# Mutating a nanobody against a halobacterial output domain

The target was a halobacterial output domain-containing protein from Natronoarchaeum, possibly a single domain of it.

Target sequence: MDGTHSSAARATSADESPSAGPRSYDVPDGESPSRTVVTAVADALDVDPLSLPPLYDAIDPDALDAFLDSIEGSDHRLTFSYAGVSVEFDGASRLWISRA

Starting nanobody, numbered sequentially: QVQLQESGGGLVQAGGSLRLSCAASGNVSSIIYMGWYRQAPGKERELVASIYSNGGTKYADSVKGRFTISRDNAKNTVYLQMNSLKPEDTAVYYCAATVPQLIDGRPYIDLSQLYWGQGTQVTVSS

Modelled complex:
């Protein structure tokens, strides 16, 4: 007797501090920065990513990735507005989200 | 500050060619991105081609294989070679650029605020 029993994973969430300061996110290895923007902004706004406007409306995702590649190894910061927030990259692997 | 001036527009027959130029002046040594955009009557402005500081380029699908962007860093000028022109290429063509701005000693690039030229009309007749 051994039944395979699966239980639904229970999401346990605790609200982050309600601070108005920026929230930081890492771009996972092998993931494009542009894909991470959408998930990070959705998390920062506590919304379903599908409810966000397409990233393309603010910036071409492939153009963003190409831009970040072009400044790799520099100390430049790259910023743009999307979905009512400011997105700032410190290199291609870390981003910050703050209210504009 | 950076100023951008487009030239090279005009009237051309379908199948013809034009070369647009965008000359940058002012604090140009810091330009790290230049691109060409276009706006046809009744349409939103769209990216046509861009060139980055590492020499990389990107093109809209509608112009791939027909248009070529290039940059002369010594002249701070970007070119758009437009071949095999079609009537649907008719638009005002705008040059855009970005420069880093120092904020608390750090160079920032704001892709939501580009420097723009005044535009040059391209008209392709059938």
């Amino acid at each position: 007797m051994d039944g395979t029993h699966s239980s639904a994973a229970r999401a346990t969430s605790a609200d982050e501090s309600p601070s108005a300061g920026p929230r930081s996110y890492d771009v996972p290895d092998g993931e494009s920065p542009s894909r991470t923007v959408v998930t990070a902004v959705a998390d920062a706004l506590d919304v379903d990513p599908l409810s966000l406007p397409p990233l393309y409306d603010a910036i071409d995702p492939d153009a963003l990735d190409a831009f970040l590649d072009s400044i790799e190894g520099s100390d430049h910061r790259l910023t743009f507005s999307y979905a009512g927030v400011s997105v700032e990259f410190d290199g291609a692997s870390r981003l910050w989200i703050s209210r504009a | 500050q950076v100023q951008l001036q487009e030239s090279g527009g005009g009237l051309v027959q379908a199948g013809g060619s034009l070369r647009l130029s965008c000359a940058a002046s002012g604090n140009v040594s810091s330009i790290i991105y230049m691109g060409w955009y276009r706006q046809a009557p009744g349409k939103e402005r769209e990216l046509v081609a861009s060139i980055y500081s590492n020499g990389g380029t990107k093109y809209a699908d509608s112009v791939k294989g027909r248009f070529t962007i290039s940059r002369d860093n010594a002249k701070n000028t970007v070119y758009l070679q437009m071949n095999s022109l079609k009537p649907e290429d008719t638009a005002v063509y705008y040059c855009a650029a970005t420069v880093p701005q120092l904020i608390d000693g750090r160079p920032y690039i704001d892709l939501s605020q580009l420097y723009w030229g005044q535009g040059t009309q391209v008209t392709v007749s059938s």

All structures and outcomes here were predicted by a model, and none was verified experimentally.

## CDR2, CDR3 and the target's helix and strand

The first trial paired the binder mutations Y52G and D110G. In CDR2, Y52 had rested against target helix residues A66, F67 and S70, while D110 in CDR3 touched target T79. Predicted affinity fell sharply. The model could not place the variant confidently, perhaps because the glycines removed packing surface and loosened both loops.

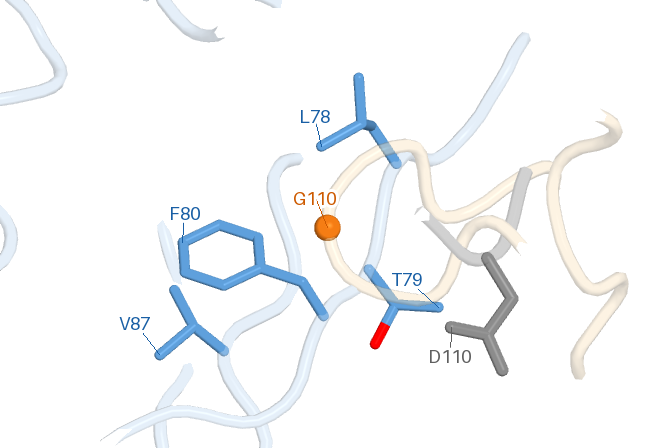
D110G overlaid on the earlier pose near target T79 and F80, with the old side chain gray, the new residue orange and the target blue. Only one of the repeated predictions is pictured each time, with dashes for its possible hydrogen bonds; the text follows the consensus of the predictions, so the two can differ.

Next came N54I and L111F. Binder N54 had touched target S70, and L111 sat among target I59, F67 and L78, its backbone hydrogen-bonded to T79. The variant scored far below the starting design. No reliable complex emerged, and phenylalanine may have been too bulky for the leucine's niche.

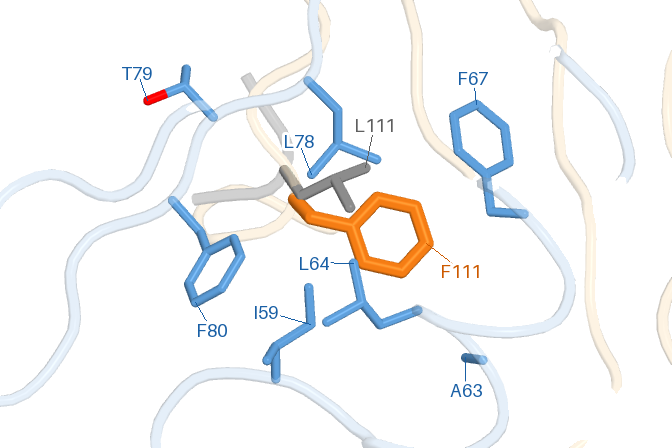
L111F among target I59, F67 and L78.

Y52H changed the helix-facing tyrosine, while I109D replaced a residue that touched target F67, I71 and H76 and made backbone hydrogen bonds with R77 and T79. The pair was predicted to bind worse. Its placement was uncertain, plausibly because burying a charge against nonpolar side chains is costly.

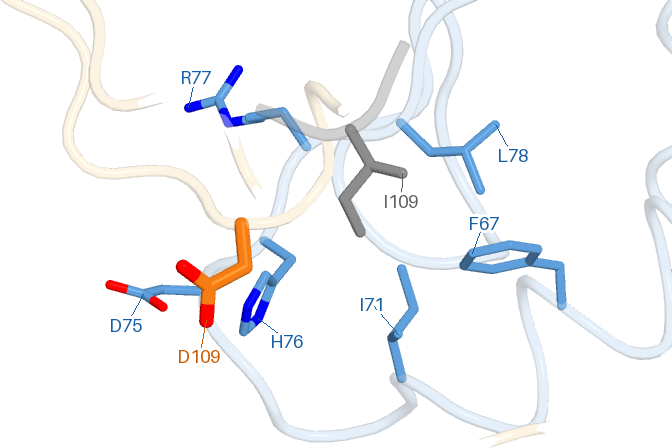
I109D overlaid on the earlier pose near target F67, I71 and H76.

## CDR1 and CDR2 along the helix

Y33R altered a CDR1 contact with target F67, and K58Y replaced a CDR2 lysine that formed a salt bridge with target D62. Predicted affinity rose, and this became the working design. R33 still touched F67, while Y58 lay against target D62, A63 and A66 and hydrogen-bonded to D60. Elsewhere, binder I109 gained contact with target L78 and L111 with target F80, although S112 lost its hydrogen bond to the target S81 backbone. The ring's broader coverage may have outweighed the salt bridge, but neither mutation was tested alone.

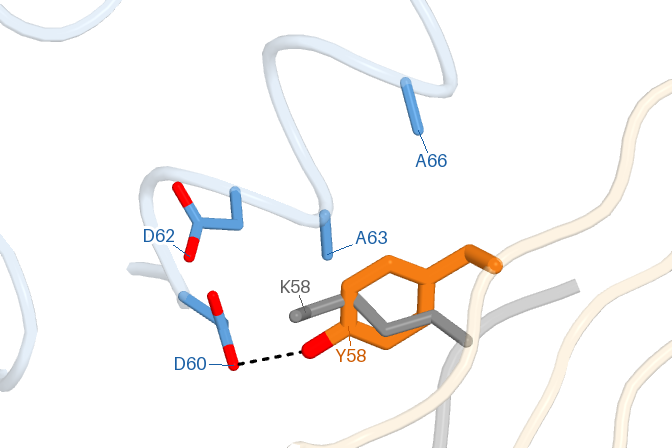
K58Y beside target D60, D62, A63 and A66.

I32L and I109M exchanged two binder isoleucines that both touched target F67, with I109 also reaching I71, H76 and L78. The result was expected to be a much weaker binder than the working design. It had no dependable pose. Both replacements were hydrophobic, suggesting that side-chain shape mattered at one or both sites.

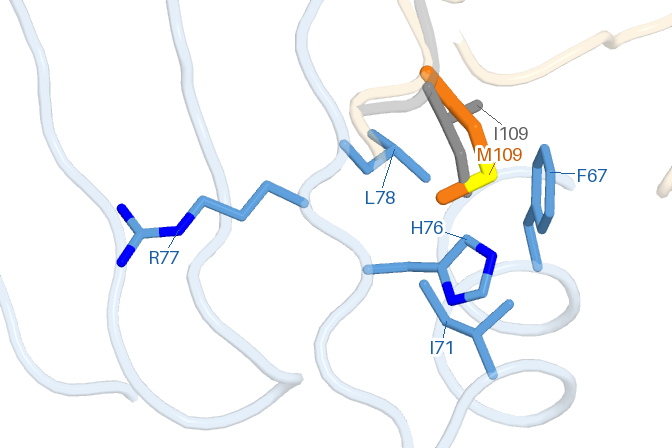
I109M near target F67, I71, H76 and L78.

R33F put a ring back at a position touching target F67, and Y52K removed the one covering target A66, F67 and S70. By the model, this variant was far less likely to bind. Its orientation was unresolved, and flexible lysine may have substituted poorly for tyrosine's flat face.

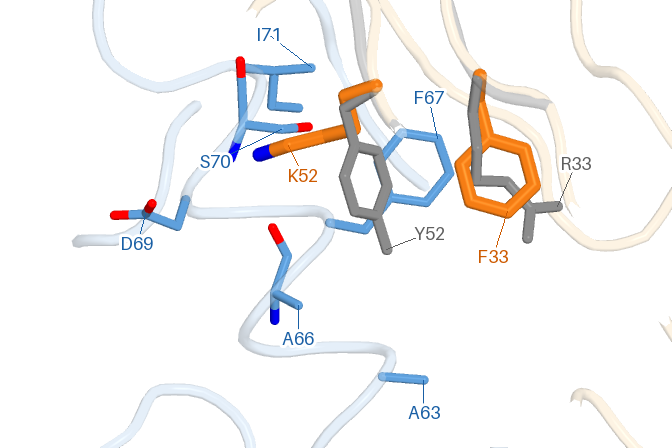
Y52K and R33F overlaid on the earlier pose near target A66, F67 and S70.

## CDR3 along the target strand

The next trial combined Y108N, where the tyrosine lay on target strand residues R77 and T79, with Y58M, at the CDR2 contact with target D60, D62, A63 and A66. It scored below the working design. M58 kept the helix contacts but lost the hydrogen bond to D60, and N108 only grazed the strand. Either loss could explain the decline.

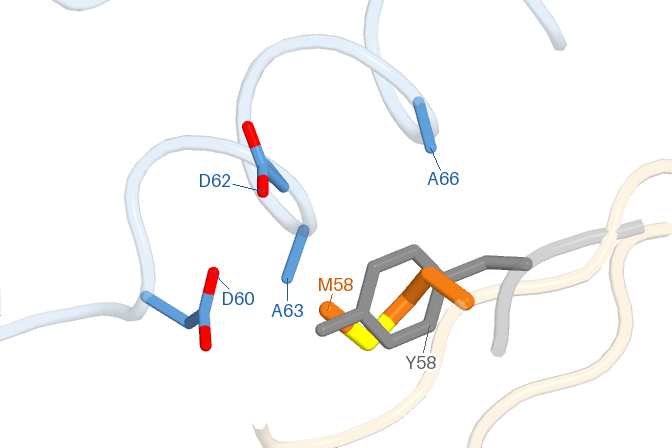
Y58M beside target D60, D62, A63 and A66.

P100V changed a CDR3 proline touching target H76, and D104G changed a residue with no lasting target contact. The variant was predicted to bind better, and both mutations were carried forward. V100 still touched H76 and G104 still lacked a steady partner, so the contacts did not explain the gain.

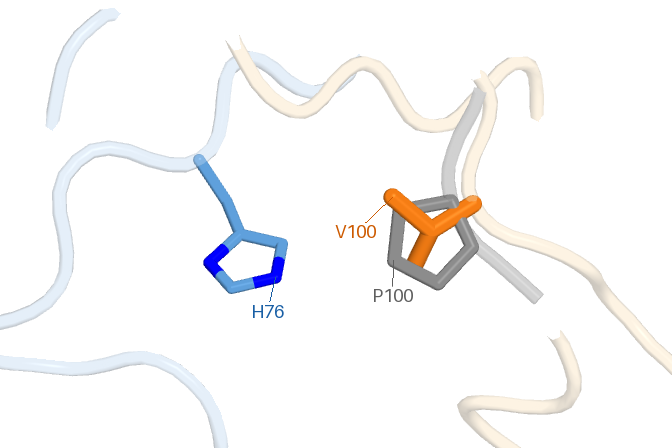
P100V beside target H76.

P107H and Y108S followed. Binder P107 had touched target D75 and H76 and paired its backbone with R77, while Y108 covered target R77 and T79. Predicted affinity fell steeply. H107 kept the backbone bond and the H76 contact but lost D75, and S108 merely brushed R77. Backbone pairing apparently needed support from side-chain packing.

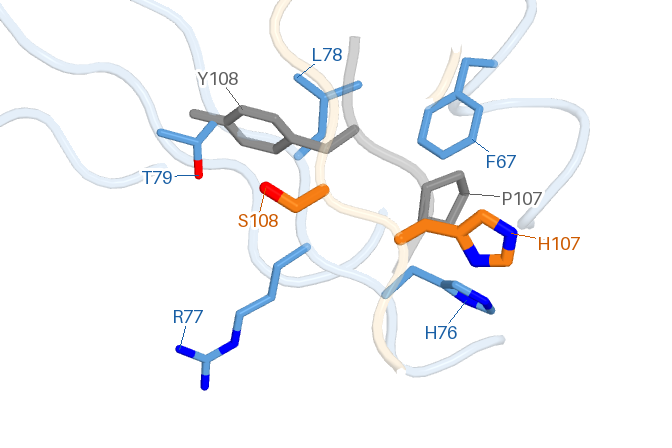
P107H and Y108S near target H76, R77 and T79, with the old binder overlaid on the new pose.

D110N and S112V altered two lightly engaged binder residues: D110 skimmed target T79, and S112 skimmed target T79, F80 and S81. The pair scored far below the working design. No convincing complex was found, which such faint contacts did not explain. A change in the loop's preferred shape was one possibility.

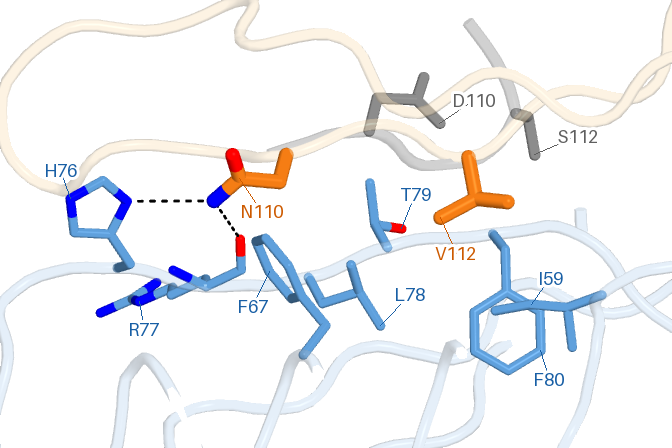
D110N and S112V with target L78, T79 and F80.

D110T revisited the light contact with target T79, while L111N replaced the leucine nestled among target I59, F67, L78 and F80. The model rated this variant much less likely to bind and could not settle its position. A polar amide probably suited that hydrophobic patch poorly, although D110T may have contributed.

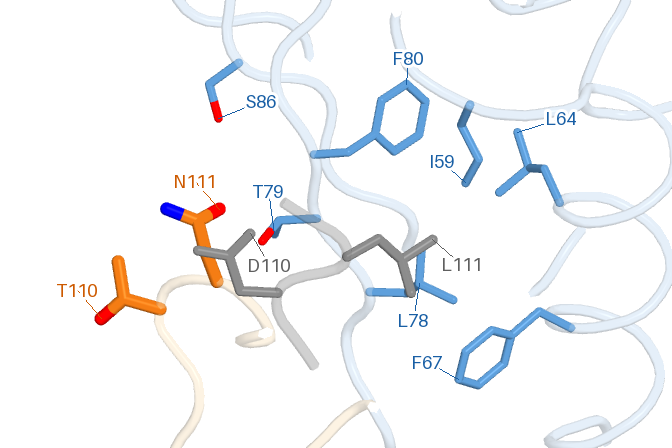
L111N and D110T overlaid on the earlier pose near target F67, L78, T79 and F80.

S112D changed the serine that brushed target T79, F80 and S81, and L114K changed a leucine with no consistent target contact. This variant was expected to be a stronger binder and became the working design. D112 packed against F80 and S81 and hydrogen-bonded to both the backbone and side chain of S81, while K114 found no steady partner. The carboxylate, a good hydrogen-bond acceptor, may have secured this end of CDR3, though an indirect effect of K114 remained possible.

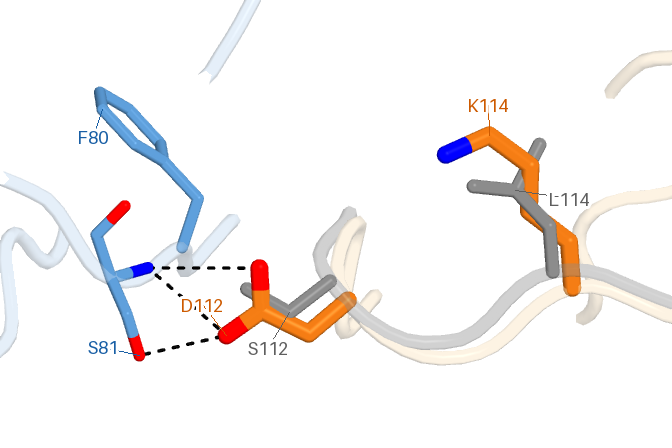
S112D and L114K with target F80 and S81.

## Around target F67 and the neighboring strand

Y52R and Y108L replaced two binder tyrosines, the first lying on target A66, F67 and S70, the second by now touching and hydrogen-bonding to target T79. The variant was predicted to bind far worse. It lacked a trustworthy pose. Leucine could not supply the hydroxyl's hydrogen bond, and arginine may have fitted the helix poorly.

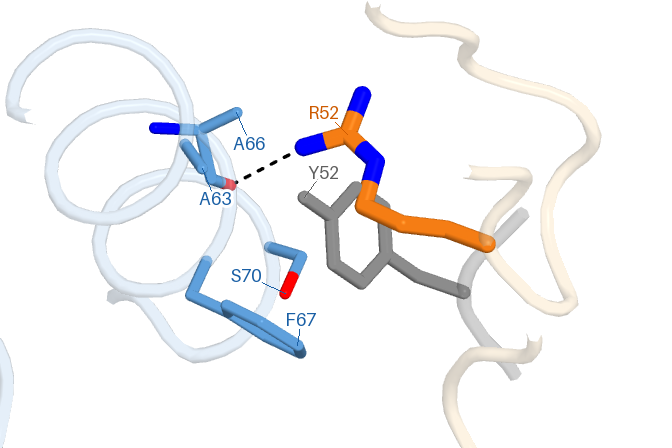
Y52R near target A66, F67 and S70.

T98W enlarged a CDR3 residue touching target F67, and D110N removed the charge from one grazing target T79. Predicted affinity dropped a long way. Both contacts persisted, but binder I109 lost its packing against target L78. The bulky tryptophan may have shifted the loop, although every variant lacking D110 had also fared badly.

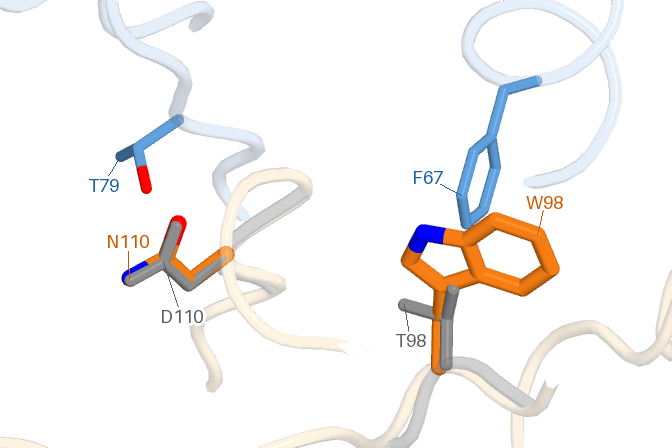
T98W and D110N beside target F67 and T79.

Y52D replaced the ring on target A66, F67 and S70, while N54V replaced an amide that touched S70 and now hydrogen-bonded to its backbone. The pair scored far below the working design. The model found no clear binding arrangement, possibly because aromatic packing and a side-chain hydrogen bond were removed together.

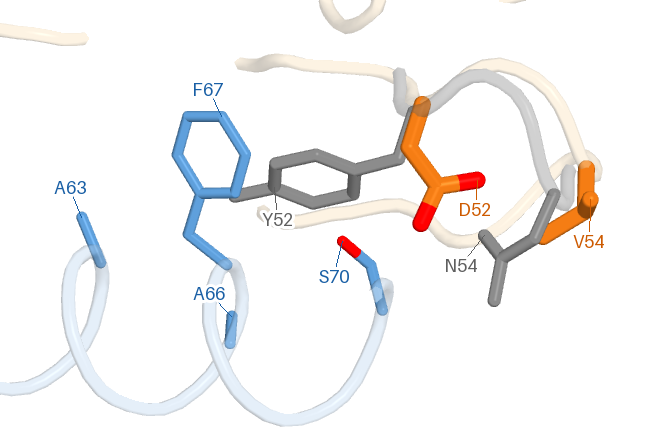
Y52D and N54V overlaid on the earlier pose near target A66, F67 and S70.

T98V changed the threonine against target F67, and D112P changed the aspartate that touched target F80 and bonded to S81. This variant was expected to be a far weaker binder, and its placement was unreliable. Proline lacks a carboxylate and constrains the backbone, so it may have undone the attachment to S81, though its effect was not isolated.

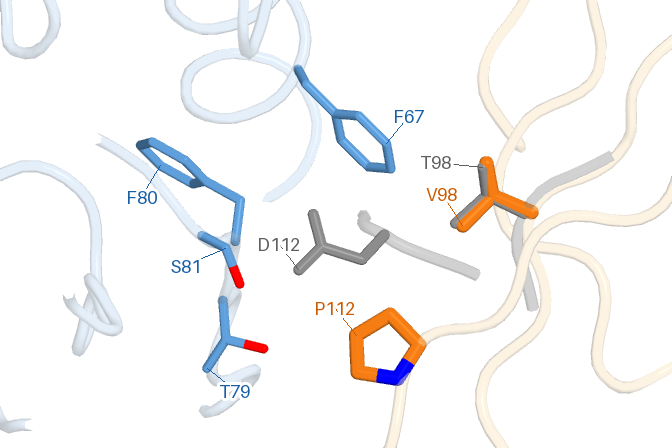
D112P and T98V overlaid on the earlier pose near target F67, F80 and S81.

## The whole interface

The best design carried Y33R, K58Y, P100V, D104G, S112D and L114K. It had a confidently modelled interface and was predicted to bind far better than the starting nanobody.

Final sequence: QVQLQESGGGLVQAGGSLRLSCAASGNVSSIIRMGWYRQAPGKERELVASIYSNGGTYYADSVKGRFTISRDNAKNTVYLQMNSLKPEDTAVYYCAATVVQLIGGRPYIDLDQKYWGQGTQVTVSS

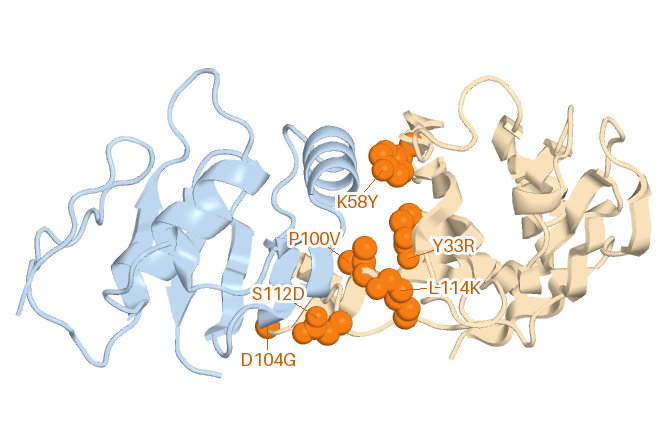
The final complex, with the target pale blue, the binder pale orange and the mutated side chains as orange spheres.

Because mutations came in pairs, preferences at single positions remain inferences. The predictions favored a CDR3 whose backbone paired with target R77 and T79 through binder P107, I109 and L111. They also favored enclosing target F67 with aliphatic I32, I109 and L111, aromatic Y52, compact T98 and the long side chain of R33.

Around that core, they favored binder side chains that both packed and hydrogen-bonded: N54 bonding to target S70, Y58 to target D60, Y108 to target T79 and D112 to target S81. They disfavored polar or reshaped side chains at binder positions 109 and 111, replacing the tyrosines at 52, 58 and 108, and changing T98 or D110, despite the latter's faint contact.